Scientist: The target is an endonuclease/exonuclease/phosphatase family protein from Erysipelothrix: MLKVGTYNIRLLADDGVDSWKYRSQYLIESLEKDAYDVIGLQEVTPKQYHDLAQIPGYRLVGQAREVDGSGEASPILFNEQTLECLEDKTYWLSDTPDVPSKFENSACNRVATIATFRIKKSDVVFQFASCHIDHIVTDAQAKQIYVLTTLMDKNLPVIITGDFNLTPDAAPIQLLEAKYQSVAKDSKFGTFNDFDTQQDVMDMERIDYIFLDDSWTIHASDIVVAVNEKGRYNSDHFPVIGVISQT

The starting binder is a nanobody: QVQLQESGGGLVQPGGSLRLSCAASGRISDRSTLGWFRQAPGKGREFVASIIVGDGSTDYTDSVKGRFTISRDNAKNTMYLQMNNLKPEDTATYYCARKLGLRFTANVEKYRHWGQGTQVTVSS

Predicted starting complex, target first:
Amino acid sequence: MLKVGTYNIRLLADDGVDSWKYRSQYLIESLEKDAYDVIGLQEVTPKQYHDLAQIPGYRLVGQAREVDGSGEASPILFNEQTLECLEDKTYWLSDTPDVPSKFENSACNRVATIATFRIKKSDVVFQFASCHIDHIVTDAQAKQIYVLTTLMDKNLPVIITGDFNLTPDAAPIQLLEAKYQSVAKDSKFGTFNDFDTQQDVMDMERIDYIFLDDSWTIHASDIVVAVNEKGRYNSDHFPVIGVISQT
Amino acid sequence: QVQLQESGGGLVQPGGSLRLSCAASGRISDRSTLGWFRQAPGKGREFVASIIVGDGSTDYTDSVKGRFTISRDNAKNTMYLQMNNLKPEDTATYYCARKLGLRFTANVEKYRHWGQGTQVTVSS
């Protein structure tokens, strides 16, 4: 059994009572309690990267999207007790993935971190991606998703996670669901909460996904809808959780 | 949390114009839809127009198409409704509202944040 997730943690910005300094403790505690084997994170800025790297028993891989190492990253946080990272690389979702770049009509640089892991108990090797697709609705989103899928190793079990900024009825998501299994596909909850505790959680958009190839069996799926001790959300997104095994 | 405040209502003759404003406080995500609704005495709230914050796409009820224009000033965090060629049947309390998400809907129950309303009266 492998516990996997995706979680856009909302970058470090002045969000008032929802700024990182007030929510980071609760978010980090939730990561420890949920006990992921591996989780894709999005909107991770340098300060947040440092804070997340301090979680005992976990390691963080992936680099930021800007040339100078600034801006957000889409890193992968994994449990060192259960997984060995064999390699990792961050790619730009563009025509030139090996160098900082973007499609012309993308709002900003977009990255995917792709890592190859070995499950220590079984010696199973798999590939895991964390991505954050562009938020502006253009053909750039479809192009970024296409680049992402071409970067995945066709000879390994694959797990693709991220904030796709697209709902299930969007054509690029429908194409992904024709090729991959989708965790929490039947959930009544969305993933984008905008820190709005007054919004009905069943009316929220689902824009965060875990896609699996056919080699995986899904045993459980969830969208974690919870408030912290202050009655606030820990991020403007909810995490998606899957419990999976090799078929 | 989001707070909304309408202004710009008043008394106007048929054929006249008014511009309503909806000032928002608090953060409004570009994945939000803002809307105008109206309520005549003894009636339910009815959809008038909406705008998606992130891309500026708009939707209108049929009875106001060509007469009303919804717009937004992102820098001022303010939404507007320009109402031209006003008719007596446009008389109502006008409310601004916000929902999370990019899907247009006339369903009042999907909007969870509301202003207090501003009165528009069209009479000769």

Where does it sit?

Colleague: Mostly on target loops, including a stretch from F192 to I207 that mixes acidic, polar and hydrophobic side chains. All structures and binding effects here are computed, not measured. Numbering is sequential along each chain, with no antibody scheme.

Scientist: In the binder's CDR3, R98 forms salt bridges with target D194 and D196, and R103 with target D169. Binder L100 rests against target F192, N193, D194 and Q199. Might R98K+L100E+R103T bind more poorly?

Colleague: Yes, much poorer binding is expected. No reliable pose emerges, but removing a positive charge and adding a negative one probably suits this acidic surface badly.

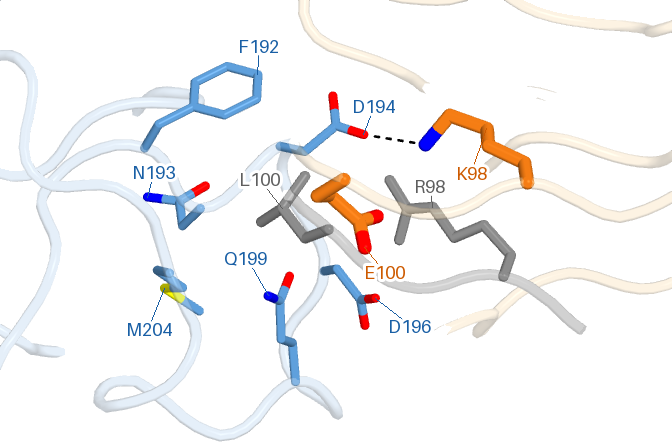
Binder L100E and R98K near target F192, D194 and D196, with old side chains gray, new ones orange and target residues blue. Each close-up shows one of several predicted models, with close polar atoms joined by dashes; the text counts only contacts that most of the models share.

Scientist: In CDR1, binder R27 pairs with target D15 and D194, though it lies near the target's positive R10. Binder D30 grazes target H135. Is the binder improved by R27L+D30N?

Colleague: It appears not; predicted binding worsens. The mutant's placement is uncertain. Leucine cannot make salt bridges, which may cost more than relieving the repulsion gains.

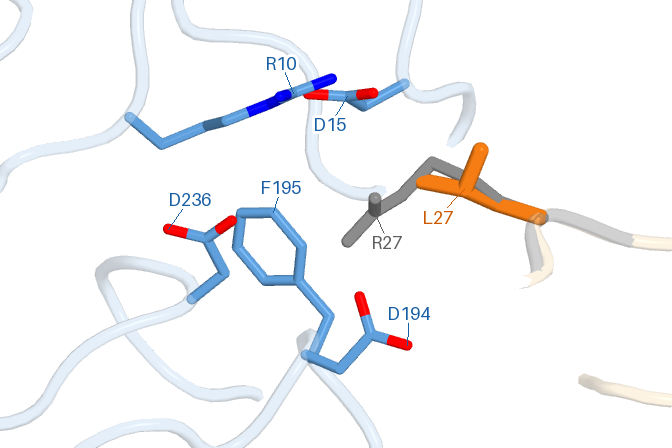
Binder R27L, overlaid on the earlier pose, near target R10, D15 and D194.

Scientist: Binder R31 hydrogen-bonds to the target's N165 backbone, lies against its F192 and I207, and pairs with its E205, which binder G101 just brushes. Would R31N+G101T help or hurt?

Colleague: Hurt badly, by prediction, leaving no dependable pose. Asparagine is probably too short to span arginine's partners, and threonine may crowd the loop.

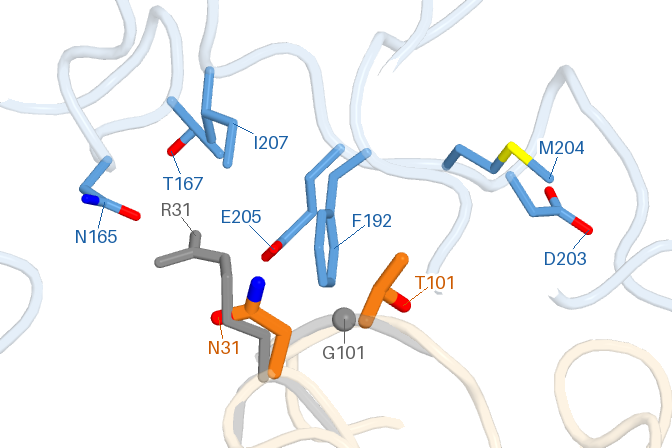
Binder R31N+G101T, overlaid on the earlier pose, near target N165, F192, E205 and I207.

Scientist: Binder K110 and R112 both form salt bridges with target D203; R112 also pairs with target D200 and touches target Q199. Imagine a version differing only by K110S+R112E. How would its affinity compare?

Colleague: Lower affinity is predicted. Its contacts are unclear, but it gives up both positive charges and plausibly places glutamate against the aspartates.

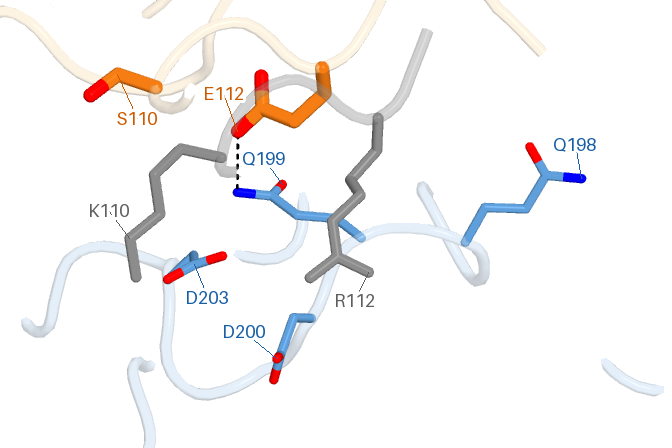
Binder K110S+R112E beside target Q199, D200 and D203.

Scientist: Binder K99 only skims target Q199, and binder V108 has no stable contact. Might K99H+V108P+R112Y, which also removes R112's salt bridges, bind more poorly?

Colleague: No; it should bind better, and it becomes the best design so far. Binder Y112 lies against target Q199, D200 and D203, hydrogen-bonding to D203. Binder H99 makes only glancing contacts, and P108 has no steady partner. The ring's packing may more than replace the charge, though the other substitutions could help by shaping CDR3.

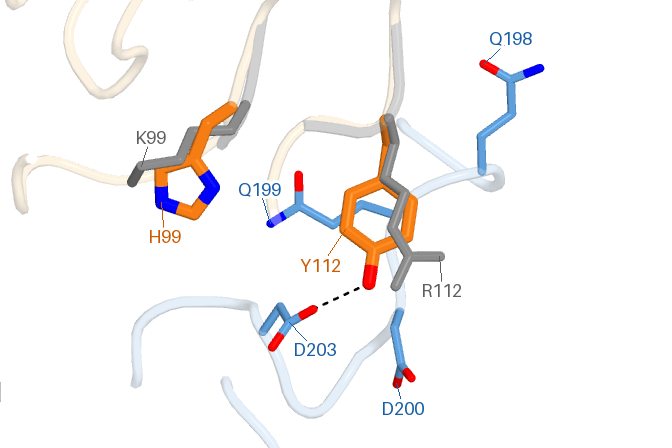
Binder R112Y and K99H beside target Q198, Q199, D200 and D203.

Scientist: In that design, binder D30 has no steady partner, and R103 still pairs with target D169. Is it improved by D30Y+R103K?

Colleague: It appears so in the predictions, and this mutant is now the best design so far. Binder K103 keeps the salt bridge, while Y30 leans on target H135 and hydrogen-bonds to target N165. Those added contacts might help, but their effect cannot be separated from the lysine's.

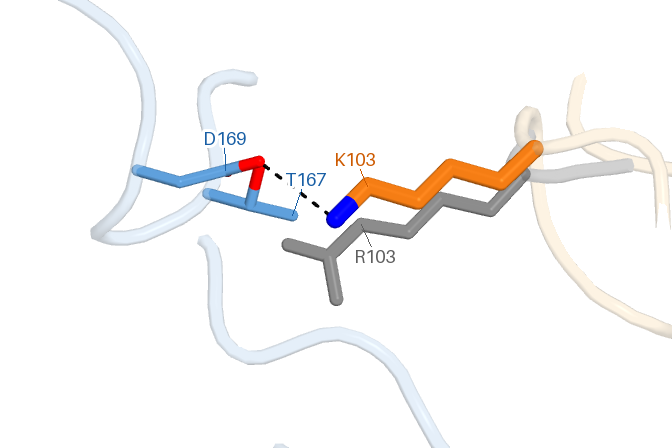
Binder R103K beside target T167 and D169.

Scientist: Binder R31 and L100 both touch target F192, with R31 also paired to target E205. Would adding R31H+L100T help or hurt?

Colleague: Hurt, with a large predicted loss. Binder H31 still touches target F192 and I207 and hydrogen-bonds to target N165 and E205, but the salt bridge is gone. Binder T100 touches target F192 and hydrogen-bonds to target Q199, yet loses target N193 and D194. Binder Y30 also loses its hydrogen bond. The new polar contacts seem a poor exchange for charge pairing and leucine's broader packing.

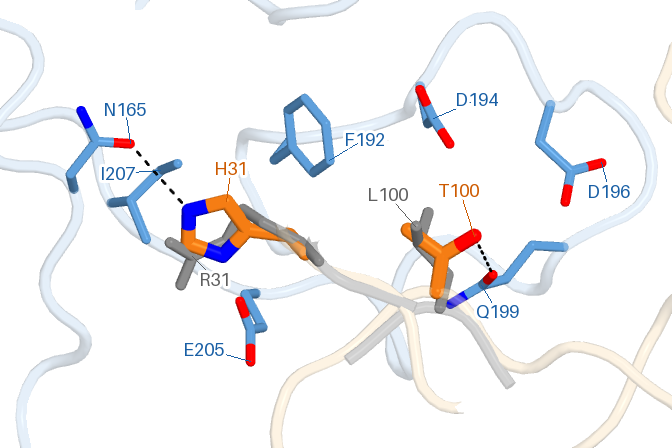
Binder R31H+L100T among target N165, F192, Q199 and E205.

Scientist: In the best design so far, binder R27 pairs with target D194 and D236. Binder L102's backbone hydrogen-bonds to target E205, and binder H113 packs and hydrogen-bonds with target D196 and Q198. How would affinity compare with only R27L+L102Y+H113N changed?

Colleague: It should be far lower. Binder Y102 keeps the backbone bond and reaches target V137, but L27 and N113 hardly meet the target. Losing their predecessors' salt bridges and hydrogen bonds probably outweighs that added contact.

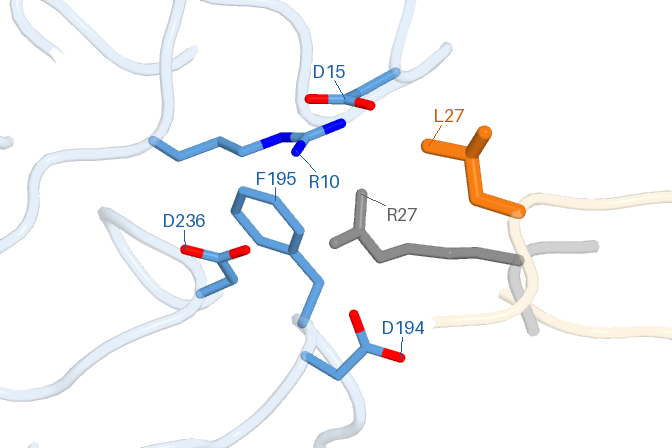
Binder R27L near target R10, D15, D194 and D236.

Scientist: Binder S29 and L100 both sit against target F192 and D194, while binder Y30 contacts target H135 and N165. Might S29D+Y30F+L100K bind more poorly?

Colleague: Yes, far poorer binding is expected, with no trustworthy pose. Aspartate may repel target D194, and phenylalanine lacks tyrosine's hydroxyl. Even on an acidic target, lysine may be unwelcome where leucine sat against an aromatic ring.

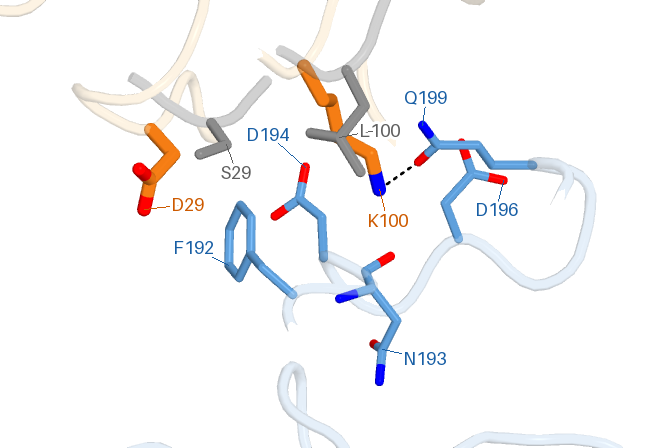
Binder L100K and S29D near target F192, N193 and D194.

Scientist: Is the binder improved by Y30D+L102M? That removes the ring beside target H135 and changes the residue whose backbone holds target E205.

Colleague: It appears not; predicted binding is about the same, so the best design so far keeps Y30 and L102. Binder D30 makes no lasting contact, while M102 retains the backbone bond. Tyrosine's contacts therefore seem dispensable, unless methionine compensates in a way the contacts don't show.

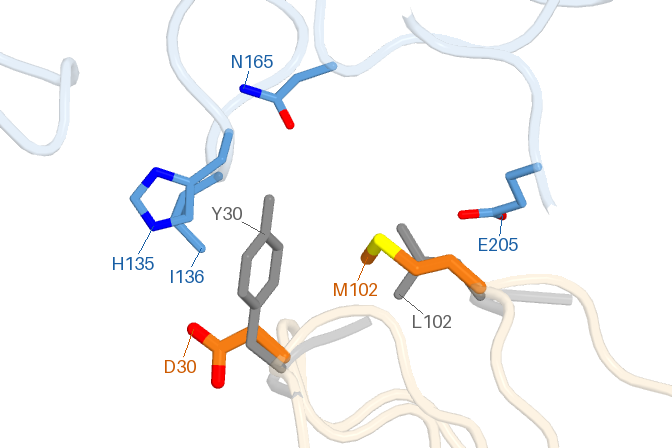
Binder Y30D+L102M near target H135, N165 and E205.

Scientist: Would Y30R+L100Q+K110E help or hurt? In order, the old binder residues contact target H135 and N165, the patch around target F192, and target D203.

Colleague: Hurt, according to the prediction, and the nanobody sits differently. Binder R30 pairs with target D194 but approaches target R10. Binder Q100 merely grazes target E205, and E110 has no steady contact. Lost leucine packing and a reversed charge may both disfavor the earlier pose.

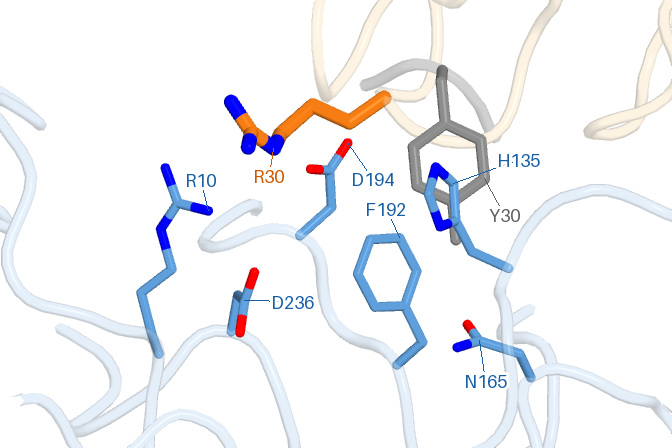
Binder Y30R with target R10, H135, N165 and D194.

Scientist: Imagine only Y30R+R98T+L102Y, changing the binder's ring at target H135, its arginine at target D194 and D196, and its leucine at target E205. How would affinity compare?

Colleague: Much lower affinity is expected. No pose is convincing, so the cause is uncertain, though losing binder R98's salt bridges is a likely contributor.

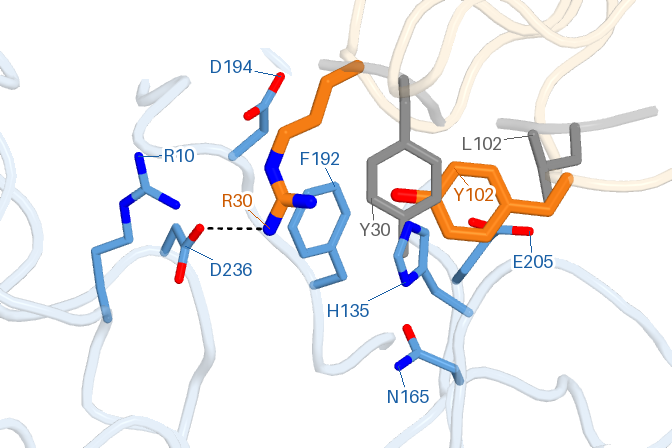
Binder Y30R and L102Y with target H135, N165, D194 and E205.

Scientist: Might R27L+S29Y+Y30F bind more poorly? Those CDR1 residues respectively meet target D194 and D236, F192 and D194, and H135 and N165.

Colleague: Yes, much poorer binding is predicted, without a settled pose. The loop loses arginine's charge, and tyrosine may be too bulky for serine's place.

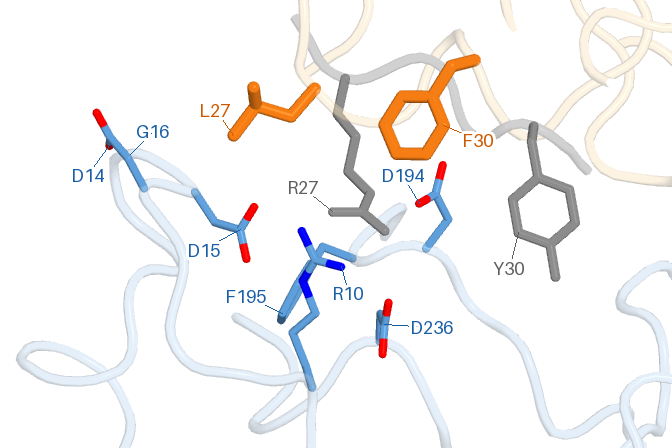
Binder R27L and Y30F, overlaid on the earlier pose, with target R10, D15, D194 and D236.

Scientist: Binder L100 covers target F192, N193, D194 and Q199, and binder K110 pairs with target D203. Is the binder improved by L100A+K110P?

Colleague: It appears not; modelled binding worsens greatly. Binder A100 reaches only target D194, and P110 has no stable partner. Binder R27 also loses its bridge to target D194, and binder S29 its packing, suggesting that these CDR3 positions help keep CDR1 seated.

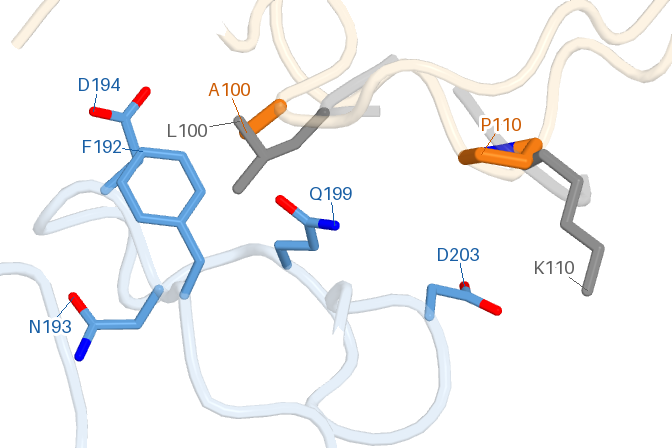
Binder L100A+K110P near target F192, D194, Q199 and D203.

Scientist: Which design is best overall?

Colleague: The one carrying D30Y+K99H+R103K+V108P+R112Y: QVQLQESGGGLVQPGGSLRLSCAASGRISYRSTLGWFRQAPGKGREFVASIIVGDGSTDYTDSVKGRFTISRDNAKNTMYLQMNNLKPEDTATYYCARHLGLKFTANPEKYYHWGQGTQVTVSS

It is predicted to bind far better than the start, with moderate confidence in its interface.

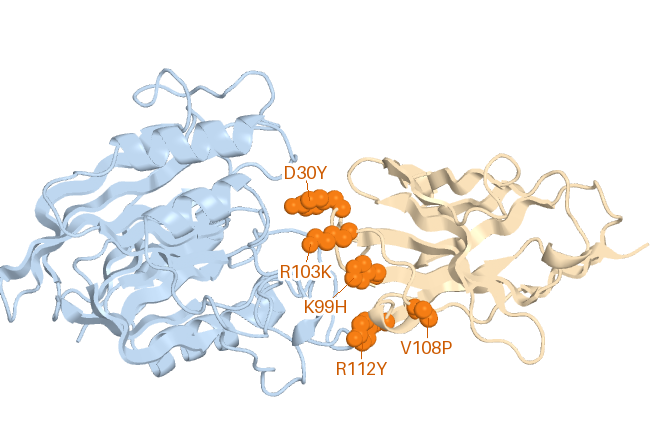
The final complex, with the target pale blue, the binder pale orange and side chains that differ from the start as orange spheres.

Scientist: What does this target want from a binder?

Colleague: The predictions favor positive side chains facing its carboxylates: binder R27 at target D194 and D236, R31 at target E205, R98 at target D194 and D196, K103 at target D169, and K110 at target D203. Around target F192, they favor the binder's small S29, long R31 and hydrophobic L100. Along target D196 to D203, they favor rings that both pack and hydrogen-bond, binder Y112 and H113. Binder positions 30 and 102 seem more tolerant.

Because substitutions come in groups, each position's role is an inference. Still, the predictions argue against removing the binder's arginines at 27, 31 and 98, putting acids at 29, 100, 110 or 112, or trading L100 for something smaller, polar or charged.